The target is a PqqD family protein from Leptolyngbya: MLKHPQITLTDSLLNQQKYQIADDVLYRQVDTEAILLSISGGAYYSLNETSIYIWDALKNQQPLASAVDRILDEYDVERTQVLTDLQQVLQDLSAYGLISPVNLE

The starting binder is a nanobody, numbered sequentially along its chain: QVQLVESGGGLVQPGGSLRLSCAASGSTVSLYDHGWYRQAPGKQRELVAHITSSGVTFYADSVKGRFTISRDNAKNTVYLQMNSLKPEDTAVYYCNERPAIPVRNGIHKLGPPRSWGQGTQVTVSS

Here is the predicted structure of the unmutated complex.
């Protein structure tokens, strides 16, 4: 029987869905924030300091758990808050065509 | 009603430079997003550069480091400075203007173009 030392939102997201970045997404970093632009999706999205770690993991095809771990290492925040924020960022990026779920195809 | 007029195109040698202008009337350029697009014969129109109303700039990979989009609010004009031009840059260049509507924290939705210019030809040939 598999132990659940921590079934987290990040672990659940990694087990259920993978994401890829849309082909037409442009990225511009300004200081500690960034902006993503999709012309075909008709939107742009501002990433704050911590959301950039999520984007970097997606761009580099790294596990999203690694972005969560980096955020927890650098910021004094609760894991549950990071996972809630991660879920919201992924939902927003997907809704505006900046990323796509892969395992749902 | 918004009108955009492009100018500054022409014939230039490879390695040369041109500055395109997109003069707007019927709008205030600082309130909108603007884009430069290009279309070569037999090809689809493609984004070259985009500037947000707040001044953040984006570039297609094929022009990064060579082209610069900018805005002069006093002249109500958007510019595209094109340096190190290559034959592949030969195209008709168009500007457009789009509203950017805040929807939620960190998200702006781009409306459809309010206007397109009629285009200016850039030809890079020896």
């Amino acid at each position: 029987m598999l132990k659940h030392p921590q079934i987290t939102l990040t672990d659940s997201l990694l087990n259920q869905q993978k994401y890829q970045i849309a082909d037409d997404v442009l990225y511009r970093q300004v200081d500690t924030e960034a902006i993503l632009l999709s012309i075909s999706g008709g939107a742009y999205y501002s990433l704050n300091e911590t959301s950039i770690y999520i984007w970097d993991a997606l761009k580099n095809q790294q596990p999203l758990a690694s972005a969560v771990d980096r955020i927890l290492d650098e910021y004094d925040v609760e894991r549950t808050q990071v996972l809630t924020d991660l879920q919201q960022v992924l939902q927003d990026l997907s809704a505006y065509g900046l990323i796509s779920p892969v395992n749902l195809e | 009603q918004v009108q955009l007029v492009e100018s500054g195109g022409g014939l230039v040698q490879p390695g040369g430079s041109l500055r395109l202008s997109c003069a707007a009337s019927g709008s205030t350029v600082s309130l909108y997003d603007h884009g430069w697009y290009r279309q070569a014969p037999g090809k689809q129109r493609e984004l070259v550069a985009h500037i947000t109303s707040s001044g953040v700039t984006f570039y297609a990979d094929s022009v990064k480091g060579r082209f610069t989009i900018s805005r002069d609010n006093a002249k109500n004009t958007v510019y595209l400075q094109m340096n190190s031009l290559k034959p592949e840059d030969t195209a008709v260049y168009y500007c457009n203007e789009r509203p950017a509507i805040p929807v939620r924290n960190g998200i702006h939705k781009l409306g459809p173009p309010r206007s397109w210019g009629q285009g200016t030809q850039v030809t890079v040939s020896s």

All structures and changes in binding described here are computed, not measured.

Should we expect Pro99Glu to boost binding? Yes, a boost is likely. Position 99 lies in the binder's CDR3 loop, and neither proline nor glutamate keeps steady contact with the target, so the contacts do not explain the gain. Removing proline's backbone constraint may help the loop settle. This variant becomes the parent, the design on which the next mutation is made.

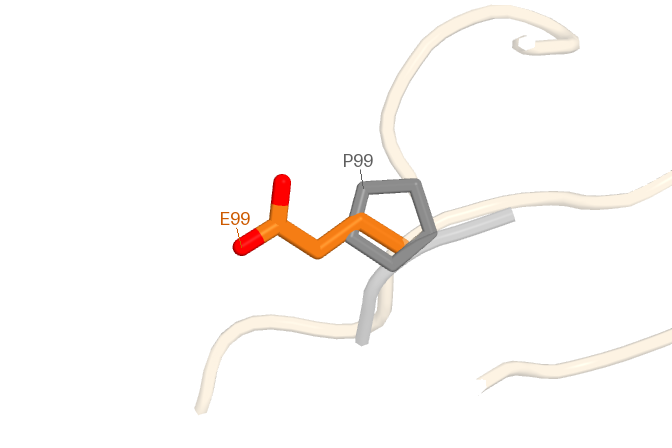
Pro99Glu is shown with the old side chain gray and the new one orange; target residues, blue in close-ups, are too distant to appear here. Each close-up shows one of several predicted models, with close polar atoms joined by dashes; the text goes by what most predictions agree on, which may be fewer bonds.

Does Gly106Val make this nanobody a better binder? No, it is predicted to be far worse. In the parent, CDR3's Gly106 forms a backbone-to-backbone hydrogen bond with target Ser46, whereas the variant cannot be placed reliably on the target. That bond may require a tight approach or a backbone shape that branched valine cannot manage. Glycine stays.

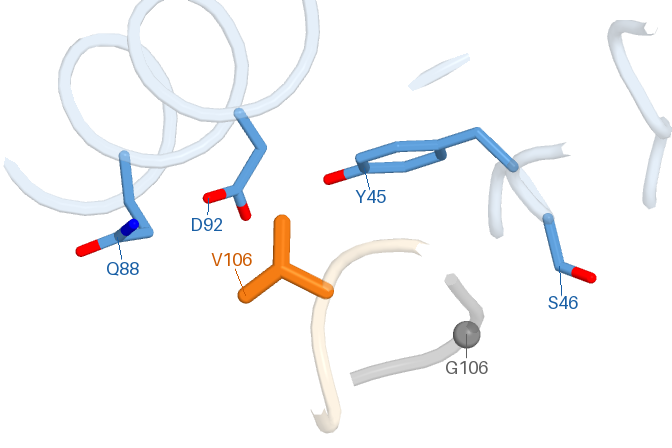
Gly106Val is overlaid on the parent's pose beside target Tyr45, Ser46, Gln88 and Asp92.

In which direction does Ala100Gly shift affinity? Downward; affinity likely drops. Alanine in CDR3 rests against target Tyr44, which glycine hardly reaches. Binder Asp33 gains a hydrogen bond and packing with that tyrosine, but this apparently does not offset the lost methyl group or a looser loop. The parent keeps alanine.

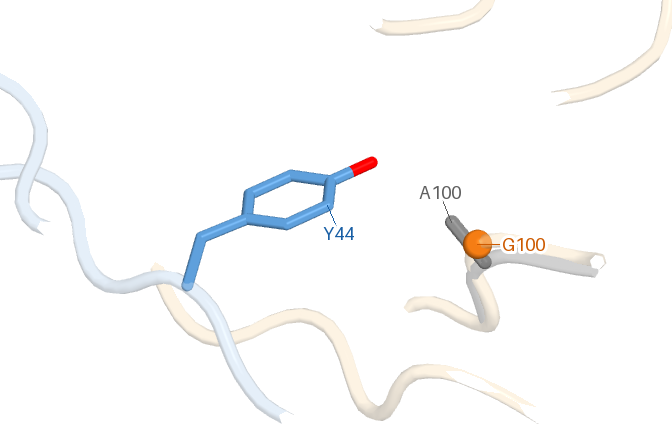
Ala100Gly is shown with target Tyr44.

What is the net effect of giving the parent Leu110Gln? A large predicted loss in binding. CDR3's Leu110 lies against target Gly42 and Tyr44, and its backbone hydrogen-bonds to that of Gly42. With glutamine, no dependable binding arrangement emerges. A polar amide probably suits this surface less well than leucine's hydrocarbon, and the mutation is dropped.

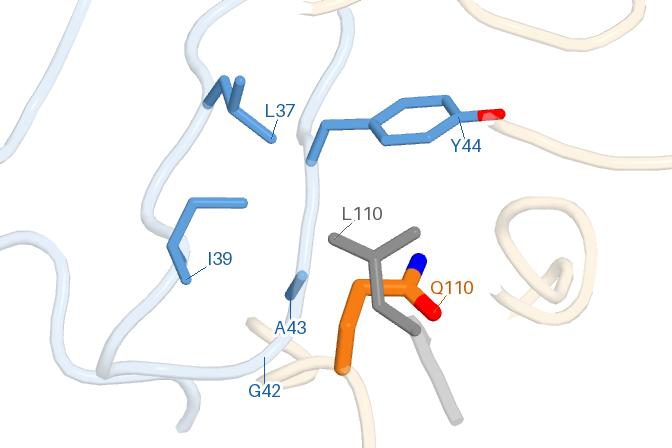
Leu110Gln is overlaid on the parent's pose among target Leu37, Ile39, Gly42, Ala43 and Tyr44.

What happens to affinity when Ala100Leu + Arg104Asp + Ile107Asp + Leu110Ile is introduced? Predicted affinity falls sharply. In the parent's CDR3, Ala100 and Leu110 touch target Tyr44, Arg104 forms a salt bridge with target Asp92, and Ile107 sits against target Tyr45, Asp92 and Tyr96. The variant's placement is uncertain. The new aspartates could repel Asp92, but no single mutation can be blamed, and none is kept.

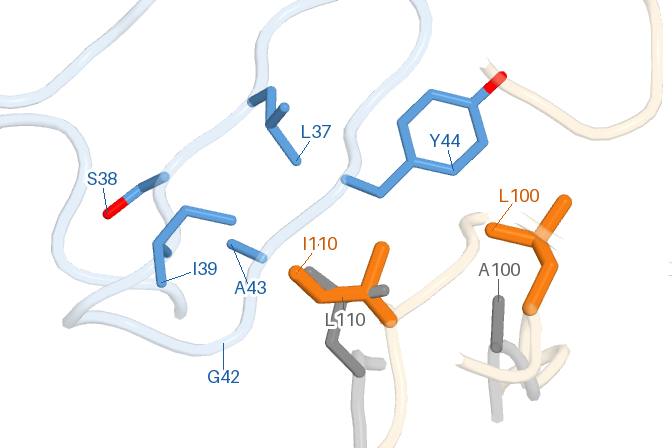
Leu110Ile and Ala100Leu are shown with target residues including Leu37, Ile39, Gly42 and Tyr44.

How would binding shift if the binder took on His108Arg? It would probably not shift. Either residue at this CDR3 position leans on target Tyr44 and pairs with its backbone, and the variant adds a hydrogen bond from binder Asp33 to that tyrosine. Arginine's long side chain and flat tip seem an adequate substitute for histidine's ring, but the parent is unchanged.

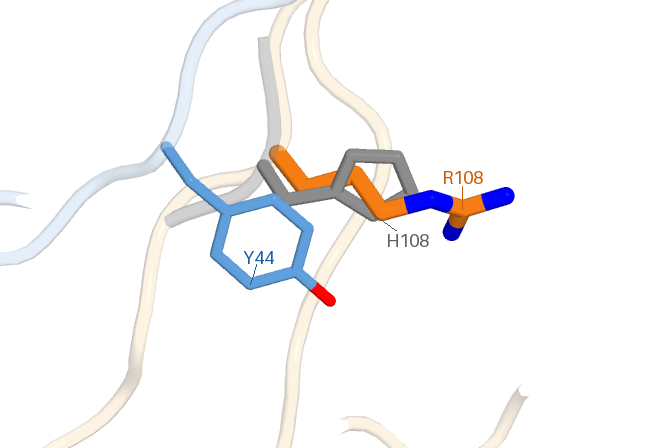
His108Arg is shown with target Tyr44.

Should we expect Thr52Leu to strengthen binding? Yes, a gain is likely. Threonine in the binder's CDR2 touches target Tyr44, while leucine keeps that contact and also reaches target Ile35. A longer, nonpolar side chain plausibly fills the space between these hydrophobic neighbors. Leu52 joins Glu99 in the new parent.

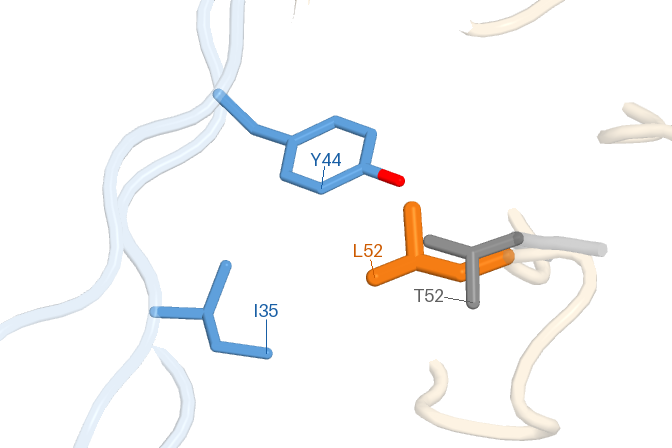
Thr52Leu is shown with target Ile35 and Tyr44.

Does Phe58Leu improve the binder? No, predicted binding is far weaker. CDR2's Phe58 spans target Leu26, Tyr27, Arg28, Ile35 and Leu37, and leucine loses Tyr27 and Leu37. Binder Leu52 and Ala100 also lose their packing, although Ile101, Ile107 and Leu110 in CDR3 find new contacts. The broad aromatic ring may help seat the whole interface, and it stays.

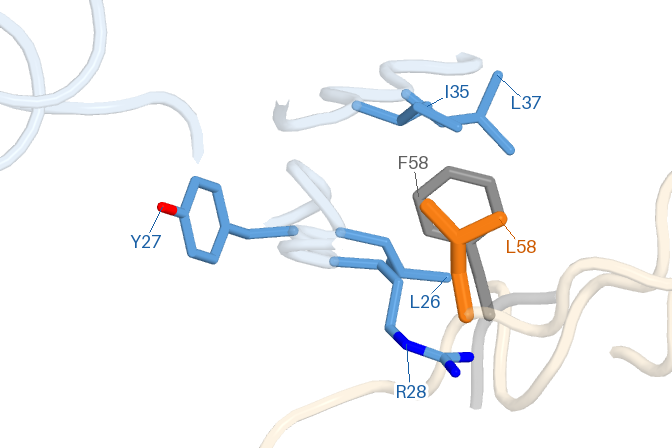
Phe58Leu is shown with target Leu26, Tyr27, Arg28, Ile35 and Leu37.

Which way does Leu52Phe + Ile107Tyr + His108Tyr + Leu110Arg move affinity? Steeply downward, by prediction. The original residues, from CDR2 and CDR3, cover target Tyr44 and surrounding residues including Ile35, Gly42 and Tyr45. Every replacement is bulkier, and the variant has no convincing fit to the target. Crowding is a reasonable guess, though this step cannot locate the cause. The parent stands.

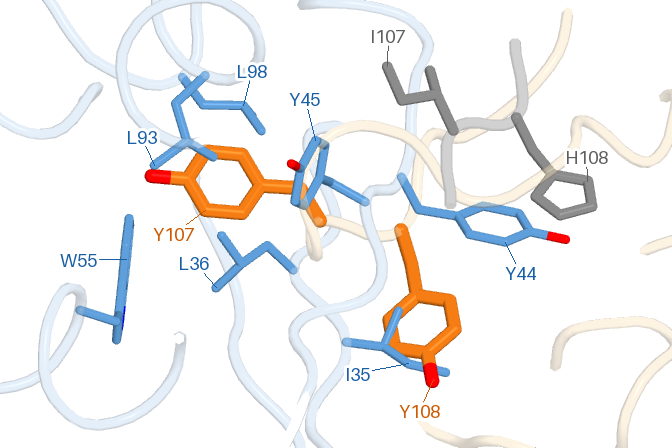
Ile107Tyr and His108Tyr are overlaid on the parent's pose near target residues including Ile35, Tyr44, Tyr45 and Trp55.

What is the net effect of Val56Ile + Ala100Gly + Arg104Gly + Gly111Leu on binding? Essentially none is predicted. In CDR2, Ile56 meets target Arg28, Val30 and Ile35 just as valine does. In CDR3, the new glycines give up packing on target Tyr44 and the salt bridge to target Asp92, while position 111 has no lasting contact either way. Since Ala100Gly alone is unfavorable in an earlier parent, something here may compensate. The set is not carried forward.

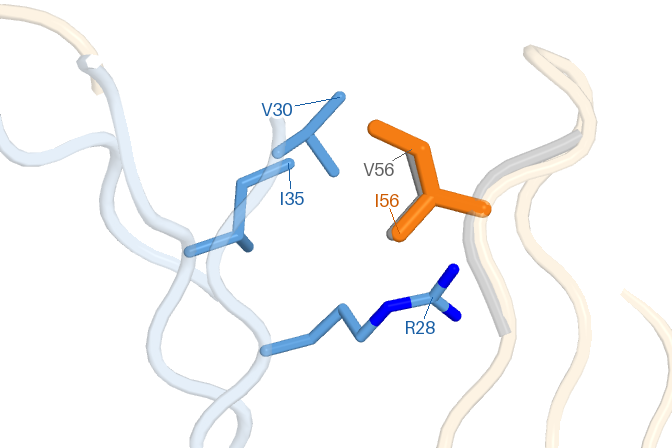
Val56Ile is shown with target Arg28, Val30 and Ile35.

What happens to affinity with Val103Leu? Computed affinity holds steady. Valine in CDR3 only grazes target Tyr96, whereas the longer leucine settles against it. An added hydrophobic contact evidently need not bring a benefit, and the parent retains valine.

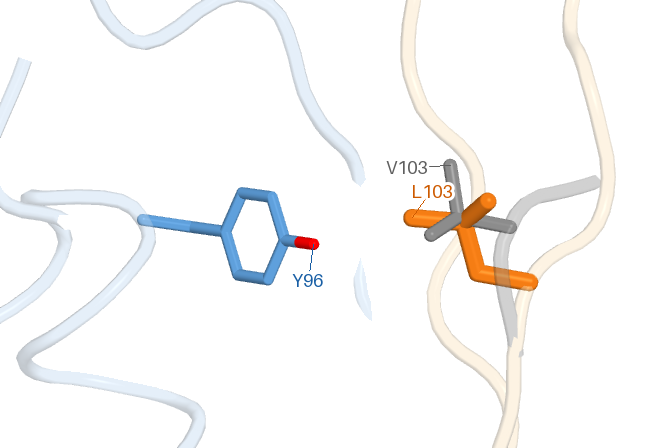
Val103Leu is shown with target Tyr96.

How would binding respond to His108Leu? It would likely weaken. Leucine preserves both the backbone hydrogen bond and the packing with target Tyr44, so the contacts offer no explanation. Because arginine is tolerated here, this CDR3 site may prefer a flat, polar group beside the tyrosine to a branched hydrocarbon. Histidine remains.

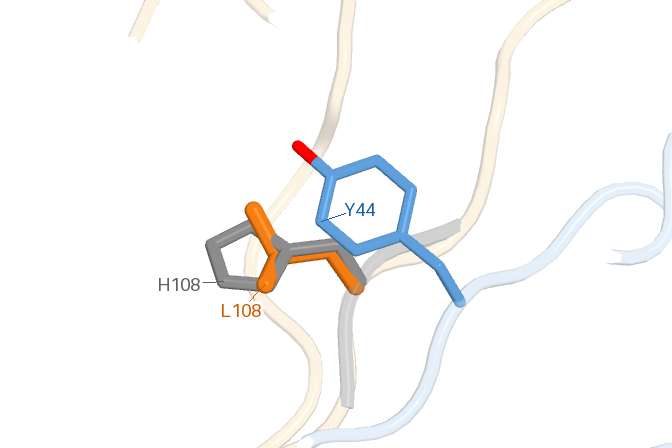
His108Leu is shown with target Tyr44.

Should we expect a boost from Thr57Arg? No, expect a large decline in binding. CDR2's Thr57 hydrogen-bonds to target Arg28 through both backbone and side chain. Arginine keeps only the backbone bond and brings a positive charge near another, which is probably unfavorable. Binder Leu52 also loses target Ile35, Ala100 loses target Tyr44, and Arg104 loses its salt bridge. The mutation is discarded.

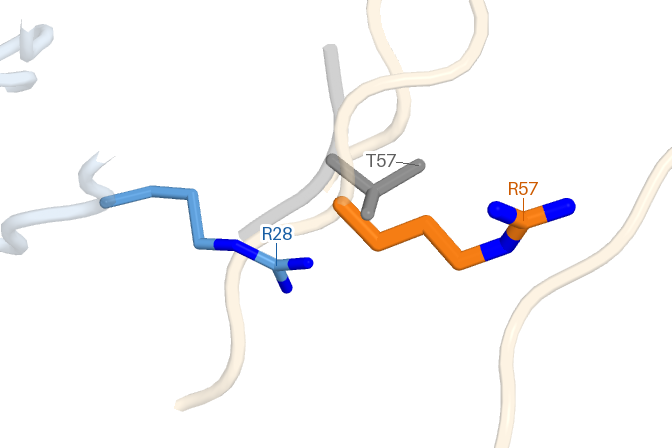
Thr57Arg is shown with target Arg28.

Does Thr57Ser + Arg104Gly + Asn105Pro + Gly111Leu make a better binder? Yes, it is predicted to. Serine retains a hydroxyl and threonine's hydrogen bonding to target Arg28. In CDR3, Gly104 gives up the salt bridge to target Asp92, Pro105 brushes target Tyr45 where asparagine has no steady contact, and Leu111 stays clear of the target. Binder Val103 now rests on target Tyr96. A reshaped loop might explain the gain, but no mutation can be credited alone. All four enter the parent.

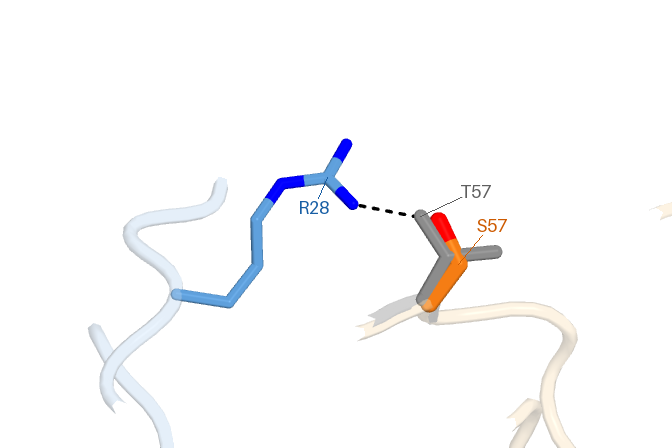
Thr57Ser is shown with target Arg28.

In which direction does Lys109Asp push affinity? Downward; a drop is likely. Lysine in CDR3 only skims target Gly42 and Ala43, while aspartate hydrogen-bonds to and lies against target Tyr96. Other CDR3 residues gain packing too, but in CDR2, His50 loses target Ile39, and Leu52 and Val56 lose target Ile35. The binder may be shifting toward one loop's contacts at the other's expense. Lysine is kept.

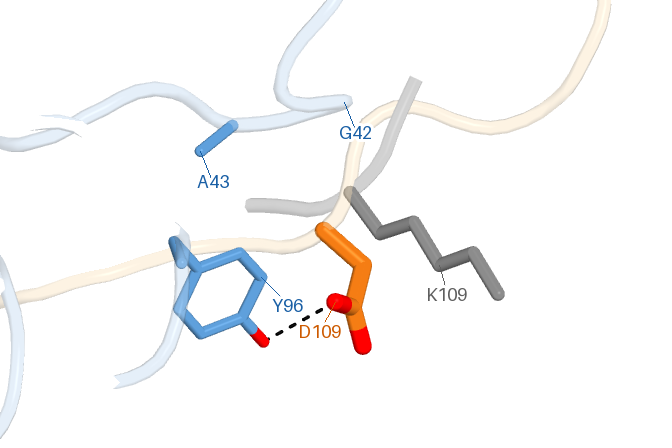
Lys109Asp is shown with target Gly42, Ala43 and Tyr96.

What is the net effect of altering the parent with Leu52Ser? A predicted loss in binding. Serine no longer reaches target Ile35 and scarcely meets target Tyr44. Binder Asp33 and His50 gain hydrogen bonds to that tyrosine, yet these apparently cannot replace leucine's packing. As with threonine, a short polar side chain seems less suited to this CDR2 site, so leucine stays.

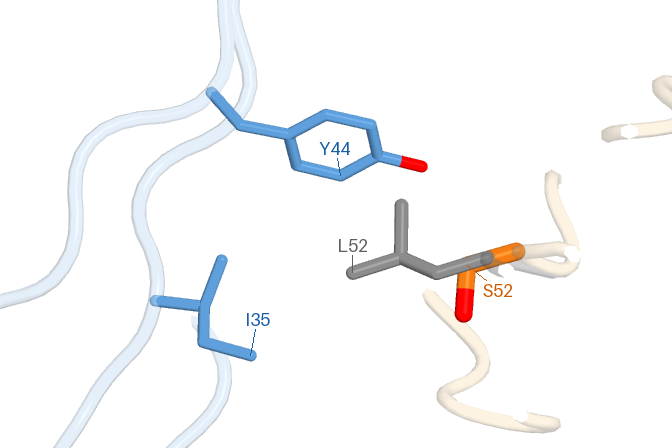
Leu52Ser is shown with target Ile35 and Tyr44.

How would binding change if the binder took on Tyr59Glu? It would probably stay about the same. Tyrosine in CDR2 makes only glancing contact with target Leu26, and glutamate adds an equally faint one with target Arg28. The opposite charges may be too loosely paired to matter. The parent is left as it is.

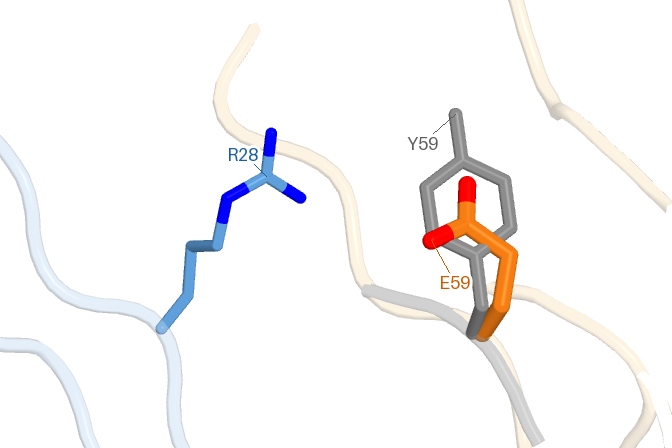
Tyr59Glu is shown with target Arg28.

The best design overall carries Thr52Leu + Thr57Ser + Pro99Glu + Arg104Gly + Asn105Pro + Gly111Leu. It is predicted to bind far better than the starting nanobody, though confidence in its modelled interface is only moderate.

Its sequence is: QVQLVESGGGLVQPGGSLRLSCAASGSTVSLYDHGWYRQAPGKQRELVAHILSSGVSFYADSVKGRFTISRDNAKNTVYLQMNSLKPEDTAVYYCNEREAIPVGPGIHKLLPPRSWGQGTQVTVSS

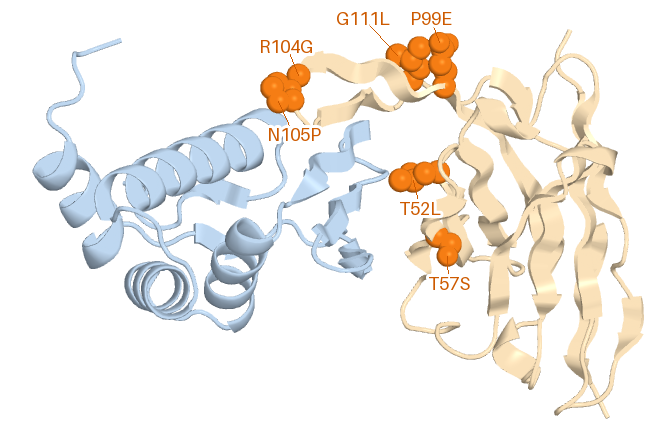
The final complex shows the target in pale blue and the binder in pale orange, with side chains that differ from the start as orange spheres.

Against this target, the predictions favor a binder that covers the exposed strands with both CDR2 and CDR3. In CDR2, they favor aromatic Phe58 across the target patch around Leu26 and Leu37, and hydrophobic Leu52 between target Ile35 and Tyr44. Position 57 does best with a small hydroxyl-bearing side chain facing target Arg28. Binder Leu47, His50 and Val56 supply the surrounding packing.

In CDR3, the predictions favor keeping the backbone bonds from Gly106, His108 and Leu110 to target Ser46, Tyr44 and Gly42. That means glycine at 106, histidine or arginine at 108 and leucine at 110, supported by Ala100 on target Tyr44. Binder Ile107 lies against target Tyr45 and Tyr96, though it is never changed alone. Glutamate is preferred to proline at 99, and the salt bridge from 104 appears dispensable, at least alongside other mutations.

The predictions argue against shrinking binder residues 52, 58 or 100, and against arginine at 57, valine at 106, leucine at 108, aspartate at 109 or glutamine at 110. They favor preserving the existing packing of both loops over gaining new contacts at its expense.